# A minibinder on the strands of an FAD-binding domain

The binder covered a patch of β-strands and their bordering loops and helices, where exposed hydrophobic side chains lay among arginines and lysines. This surface belonged to the target, an FAD-binding FR-type domain-containing protein from Clostridium thermobutyricum.

Target sequence: MKNKIQINDLPTYYWKGFKDFVVYKKDYESDSVVSIYIKPKDGSKITLPKPGQFVGIRFNNLIRLYNISCIPNTDFYRLTIDLIENGKMSNYISNTIQIGDTIECTVPKGKVLM

Starting minibinder, 94 residues: QKPLTLREINDIIGLLEELLRKAREHKERYGQENVEKIIFQLAIEIVEFAMAAADPNNVMGDLNIIFERIESAKTVSELIRILEDLIAEFKRRQ

A model of the two together, with the target as the first chain:
């Protein structure tokens, strides 16, 4: 009962703008859907997302917004990308991004809708 | 995914008008120099707009299209034209 960890007692994992992340896993969920798993390149923890939040991703001078598609945690983000509508970024994610590649990522953003 | 509401369309138009103002100010001060820098600054503004949106999932697709369009600009003049075209496009959806 006493000494429980509260949200405000956890380290604050924030960064301004874009931070270097590494792609460490890539799953083709279907012919038109791919997921990438990313974590900070420097080994730091991430900001704990709230349900429905998104991140900004920069790769190859392109910027896009993607929903976080994993259960909230402080270790990694999973981003699930629909390839049908795509744009240069979804083609890069599908066809060019490899395990070990660096992408830049913002902290989670957006309002929590309950 | 549902169609944009009128409020969402109006908010996107407001965003684009602010981006256009900044691009014109950049051209006035720097001419065609540093187009990639101004594009990046505008892209951050789009991210910040998404942060304040009531339903960011509903606007995300349109915002990603806006990123695609402004990233294609090779000159500041082209960036300005793209923003003017985007504003006209969203006004037609009102």
């Amino acid at each position: 009962m006493k000494n429980k960890i509260q949200i405000n007692d956890l380290p604050t994992y924030y960064w301004k703008g874009f931070k270097d992340f590494v792609v460490y896993k890539k799953d083709y969920e279907s012919d038109s859907v791919v997921s990438i798993y990313i974590k900070p390149k420097d080994g730091s923890k991430i900001t704990l997302p709230k349900p429905g939040q998104f991140v900004g991703i920069r790769f190859n001078n392109l910027i896009r917004l993607y929903n976080i598609s994993c259960i909230p945690n402080t270790d990694f983000y999973r981003l699930t990308i629909d390839l049908i509508e795509n744009g240069k970024m979804s083609n890069y994610i599908s066809n060019t991004i490899q395990i070990g590649d660096t992408i830049e990522c913002t902290v989670p953003k957006g309002k929590v809708l309950m | 995914q549902k169609p944009l509401t009128l409020r969402e369309i109006n908010d996107i138009i407001g965003l684009l008008e602010e981006l256009l103002r900044k691009a014109r100010e950049h051209k006035e001060r720097y001419g065609q120099e540093n187009v990639e820098k101004i594009i990046f600054q505008l892209a951050i503004e789009i991210v910040e707009f998404a942060m304040a949106a009531a339903d960011p999932n509903n606007v995300m697709g349109d915002l990603n299209i806006i990123f695609e369009r402004i990233e294609s600009a090779k000159t500041v003049s082209e960036l300005i034209r793209i923003l003017e075209d985007l504003i006209a496009e969203f006004k037609r959806r009102q």

The binder's second and third helices lay against target F54 and the strand from L62 to N67. Every structure here was predicted, and every binding outcome was inferred from those structures, not measured. Each step altered the template, meaning the best design so far.

## Helix 2 beside target F18

The first step changed I to V at position 44, where the binder's isoleucine rested against target F18. Modeling suggested that the binder retained its affinity, and the template stayed as it was. The shorter valine made no consistent target contact, so the isoleucine's contact had probably contributed little.

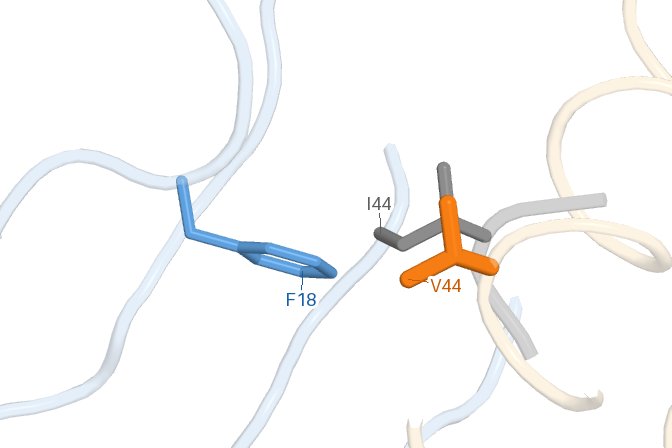
I to V at position 44 beside target F18, with the old side chain gray, the new one orange and the target blue. These views use one predicted model apiece and draw its polar contacts as dashes; the text follows the consensus of the predictions, so the two can differ.

Next came F to Q at position 40, whose ring lay against target F18, R58 and I63. With this change, the predicted association seemed to improve, and Q40 entered the template. The glutamine hydrogen-bonded to target R58 and the backbone of N61, although binder E68 lost its bonds to target R64 and K88. This partly polar edge apparently suited an amide better than a ring.

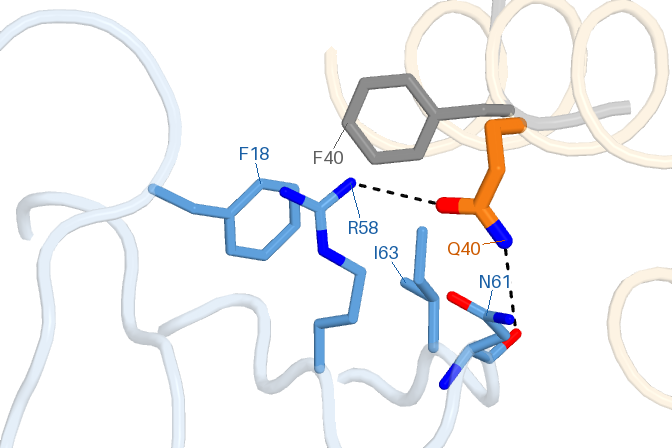
F to Q at position 40, with target F18, R58, N61 and I63.

## Along the central strand

One step combined L to I at position 63 with E to K at position 68. The leucine touched target L65, while the glutamate only grazed target R64, G87 and K88. So edited, the binder was predicted to bind less strongly, and neither change was kept. The isoleucine still met target L65, the lysine brushed target R64 and E85, and binder Q40 lost its backbone hydrogen bond. Charge repulsion or awkward branching could have been responsible.

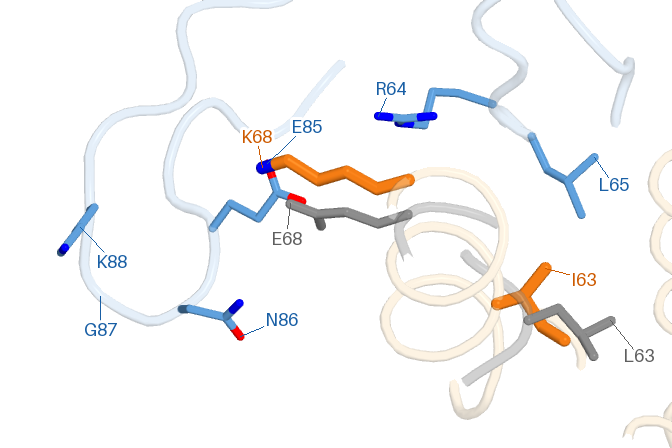
L to I at position 63 and E to K at position 68, with target R64, L65 and E85 through K88.

Binder N64 lay against target R64 and hydrogen-bonded to the backbone of target L65. When N to H at position 64 was applied, binding was expected to persist about unchanged, and the template kept asparagine. Histidine preserved both interactions and reached target Y66, while other contacts shifted. Either polar side chain seemed able to serve the strand's backbone.

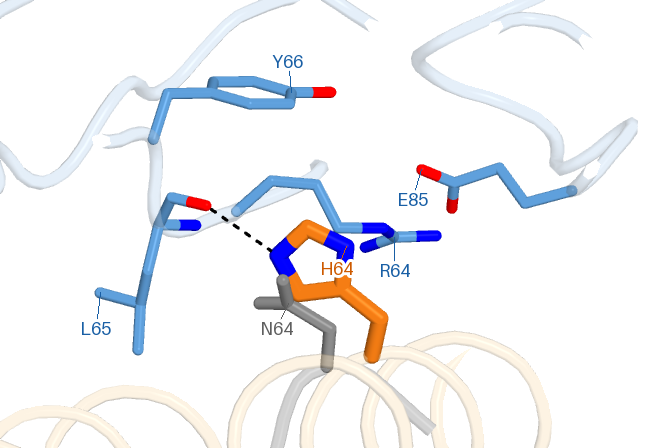
N to H at position 64, with target R64, L65, Y66 and E85.

The change of A to V at position 43 replaced a residue that just brushed target I63. Modeling suggested a large loss of affinity, so alanine stayed. No reliable bound arrangement emerged. The branched valine may have crowded the strand or strained its own helix.

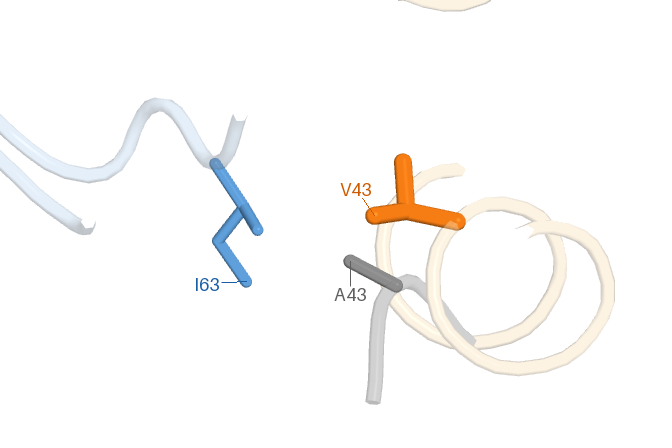
A to V at position 43, beside target I63.

Another step paired A to M at position 50 with E to W at position 68. The alanine sat against target F54, and the glutamate skimmed target R64, G87 and K88. The predicted association seemed to deteriorate sharply, and the pair was dropped. The binder could not be placed with confidence. Added bulk was a plausible cause, but at which site remained unknown.

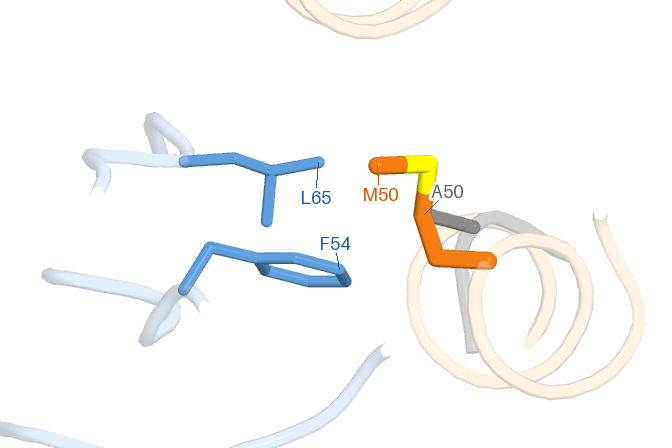
A to M at position 50, with target F54 and L65.

E to D at position 48 came together with N to W at position 64. The glutamate had no stable target partner, whereas the asparagine engaged target R64 and the L65 backbone. With these changes, the binder was predicted to bind far less strongly, and the template stood. Its placement became uncertain. Suspicion fell on the large tryptophan, though this step could not separate the two changes.

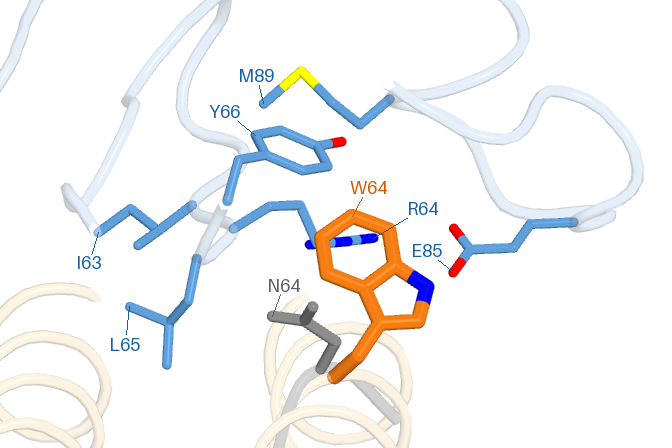
N to W at position 64, laid onto the template's pose, with target I63 through Y66, E85 and M89.

## Helix 3 from target L62 to F54

The next step made two changes, E to Q at position 71 and L to E at position 86. Binder E71 touched target L62, hydrogen-bonded to the I63 backbone and formed a salt bridge with R64; binder L86 had no lasting target contact. Binding was expected to remain much the same, and neither change was adopted. Glutamine kept all but the salt bridge, and new contacts from binder A43, P56 and N57 may have offset that loss.

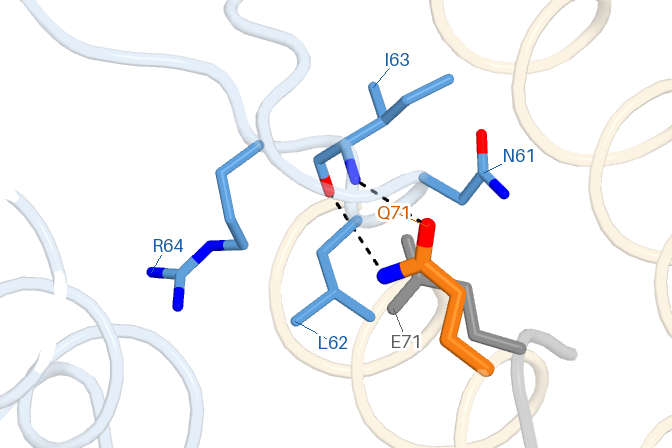
E to Q at position 71, with target N61, L62, I63 and R64.

E to Q at position 71 was then combined with M to I at position 60. The glutamate contacted target L62 through R64 as before, and the methionine spread across target F54, L65, Y66 and N67. Modeling suggested that the binder gained affinity, and both changes joined the template.

The isoleucine touched only target F54 and L65. The glutamine met target L62 and hydrogen-bonded to R64 and the N61 backbone. Binder E68 recovered its bonds to target R64 and K88, and binder P56 reached target G110. The preceding step hinted that isoleucine's compact hydrophobic fit mattered, but neither change was tested alone.

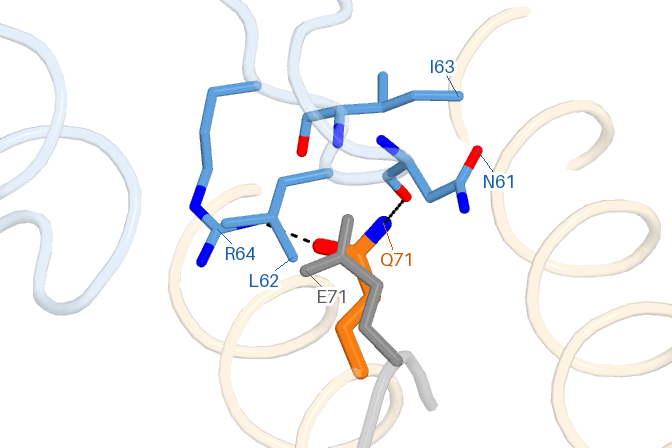
E to Q at position 71, beside target N61 through R64.

N to W at position 64 was next tried alone, again replacing the partner of target R64 and the L65 backbone. The modeled association seemed to deteriorate severely, and asparagine remained. No trustworthy complex emerged, so tryptophan was sufficient to disrupt this template. Since histidine had been tolerated, the likely problem was excess size or loss of the backbone hydrogen bond.

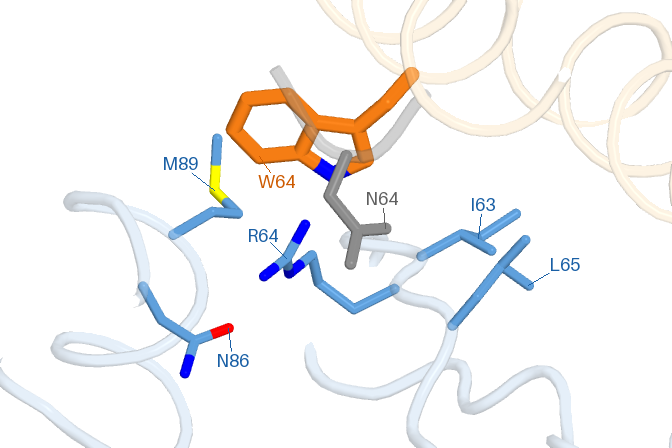
N to W at position 64, with target I63, R64, L65, N86 and M89.

Q to N at position 71 shortened the side chain that reached target N61, L62 and R64. Edited this way, the binder was predicted to bind much less strongly, and glutamine was retained. The variant had no well-defined position on the target. Glutamate and glutamine, similar in length, had both served here, which suggested that reach mattered more than charge.

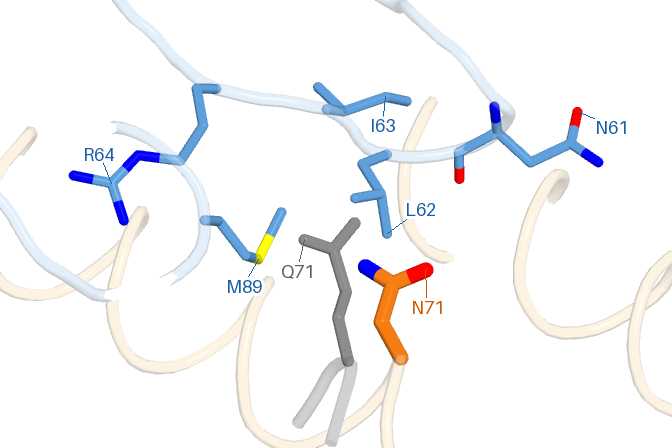
Q to N at position 71, with target N61 through R64 and M89.

Binder I60 nestled against target F54 and L65. When I to T at position 60 was applied, binding was expected to weaken, and the template kept isoleucine. Threonine touched the same pair, but binder N57 lost its hydrogen bond to target N67, even as new packing appeared farther along the helix. A smaller, polar side chain probably covered this hydrophobic patch less well.

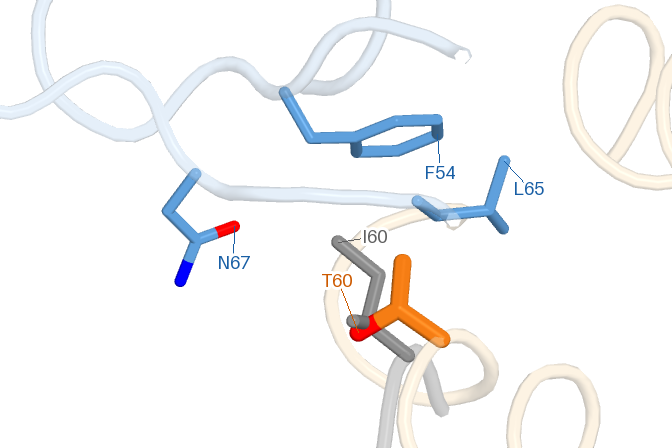
I to T at position 60, with target F54, L65 and N67.

F to Q at position 67 replaced a ring lying across target I63, R64 and L65. Modeling suggested that the binder lost much of its affinity, and the change was discarded. Glutamine only grazed target I63 and M89, and extra packing by binder E68 and Q71 did not compensate. Unlike position 40, this central site appeared to need a broad nonpolar face.

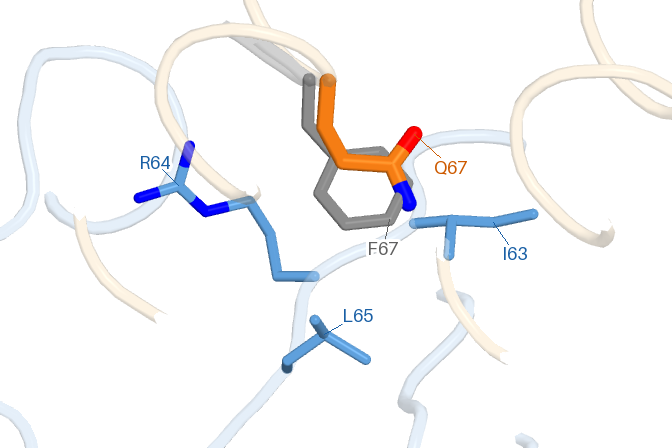
F to Q at position 67, with target I63, R64 and L65.

## The target loop at K109

M to D at position 51 replaced a side chain that leaned on target K109. With this change, the predicted association seemed to improve greatly, and D51 entered the template. Aspartate kept that contact, adding a salt bridge to the lysine and a hydrogen bond to the target's G110 backbone. Binder E48 also paired with target K109, binder N64 bonded to target N86, and binder E68 traded its salt bridge for packing against target M89. Matching the loop's positive charge was the likely benefit.

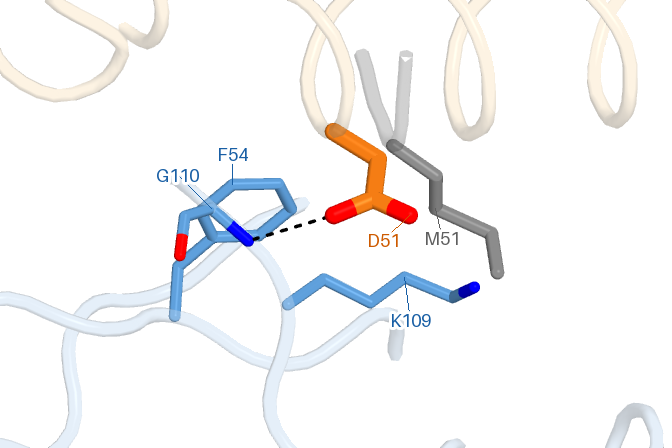
M to D at position 51, with target F54, K109 and G110.

## The binder's termini

F to Y at position 90 altered a helix 4 residue with no persistent target contact. The edited binder was predicted to bind about as strongly, and the template was left alone. Tyrosine found no target partner either, which probably explained the indifference.

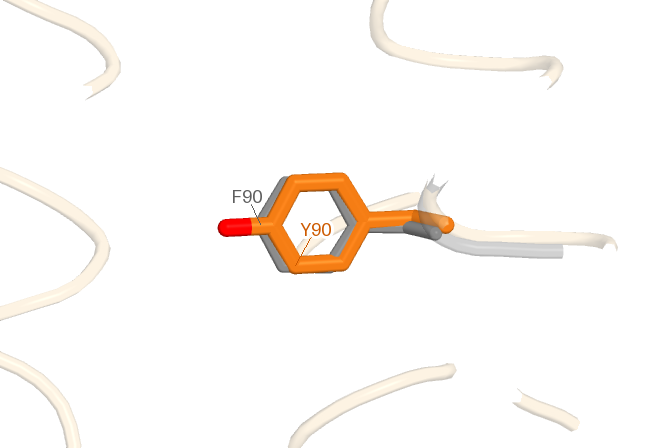
F to Y at position 90, with no target residue near enough to draw.

Binder Q1 lightly brushed target E85. When Q to S at position 1 was applied, binding was expected to stay roughly level, and glutamine was kept. Serine made no regular contact, and binder N64 lost its hydrogen bond to target N86, suggesting that this bond was dispensable.

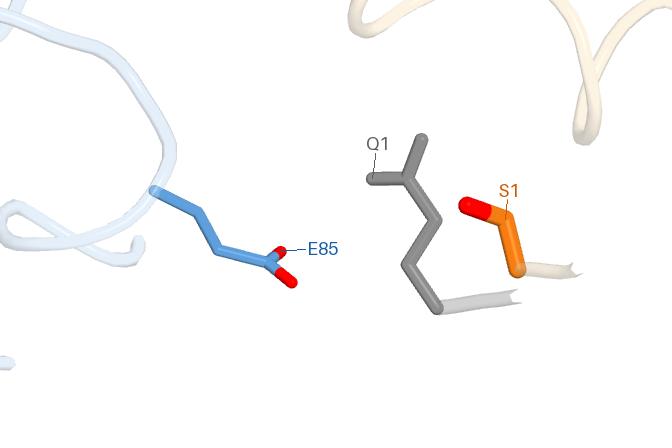
Q to S at position 1, with target E85.

K to P at position 2 changed a loop residue without a stable target partner. Modeling suggested that affinity was retained, and the template did not change. Proline likewise stayed out of the interface. Binder E68 switched from target M89 back to a salt bridge with R64, apparently an even exchange.

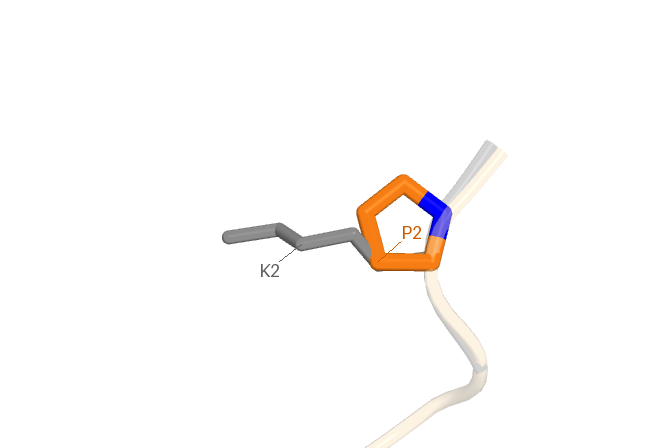
K to P at position 2, with no target residue near enough to draw.

## The whole interface

The best design carried F to Q at position 40, M to D at position 51, M to I at position 60 and E to Q at position 71. It was predicted to bind far better than the starting design, with a confidently modeled interface.

Its sequence: QKPLTLREINDIIGLLEELLRKAREHKERYGQENVEKIIQQLAIEIVEFADAAADPNNVIGDLNIIFERIQSAKTVSELIRILEDLIAEFKRRQ

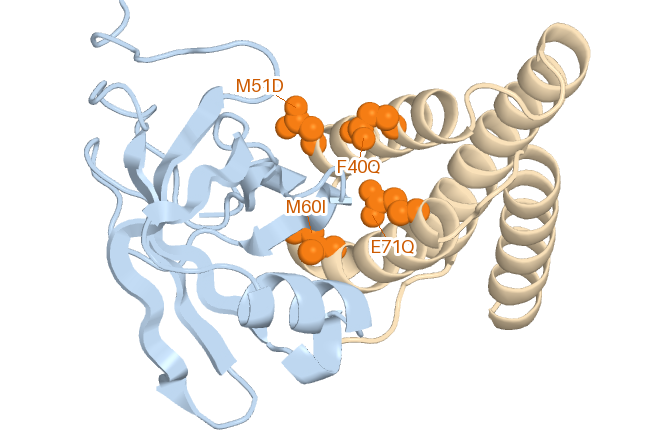
The final complex, with the target pale blue, the binder pale orange and the changed side chains as orange spheres.

The predictions favored a hydrophobic center, with binder F67 across target I63 to L65 and a nonpolar residue such as isoleucine at position 60 against target F54 and L65. Around it they favored polar partners: aspartate at 51 for the target's K109 loop, glutamine at 40 for target R58 and N61, a modest hydrogen-bonding residue such as asparagine or histidine at 64, and a side chain with glutamine's reach at 71.

They disfavored threonine at 60, glutamine at 67, tryptophan at 64, shortening at 71 and enlarging the alanine at 43 to valine. Bulk at 50 and 68, isoleucine at 63 and lysine at 68 were suspect only as members of pairs. The changes tried at binder positions 1, 2, 44 and 90 made little predicted difference.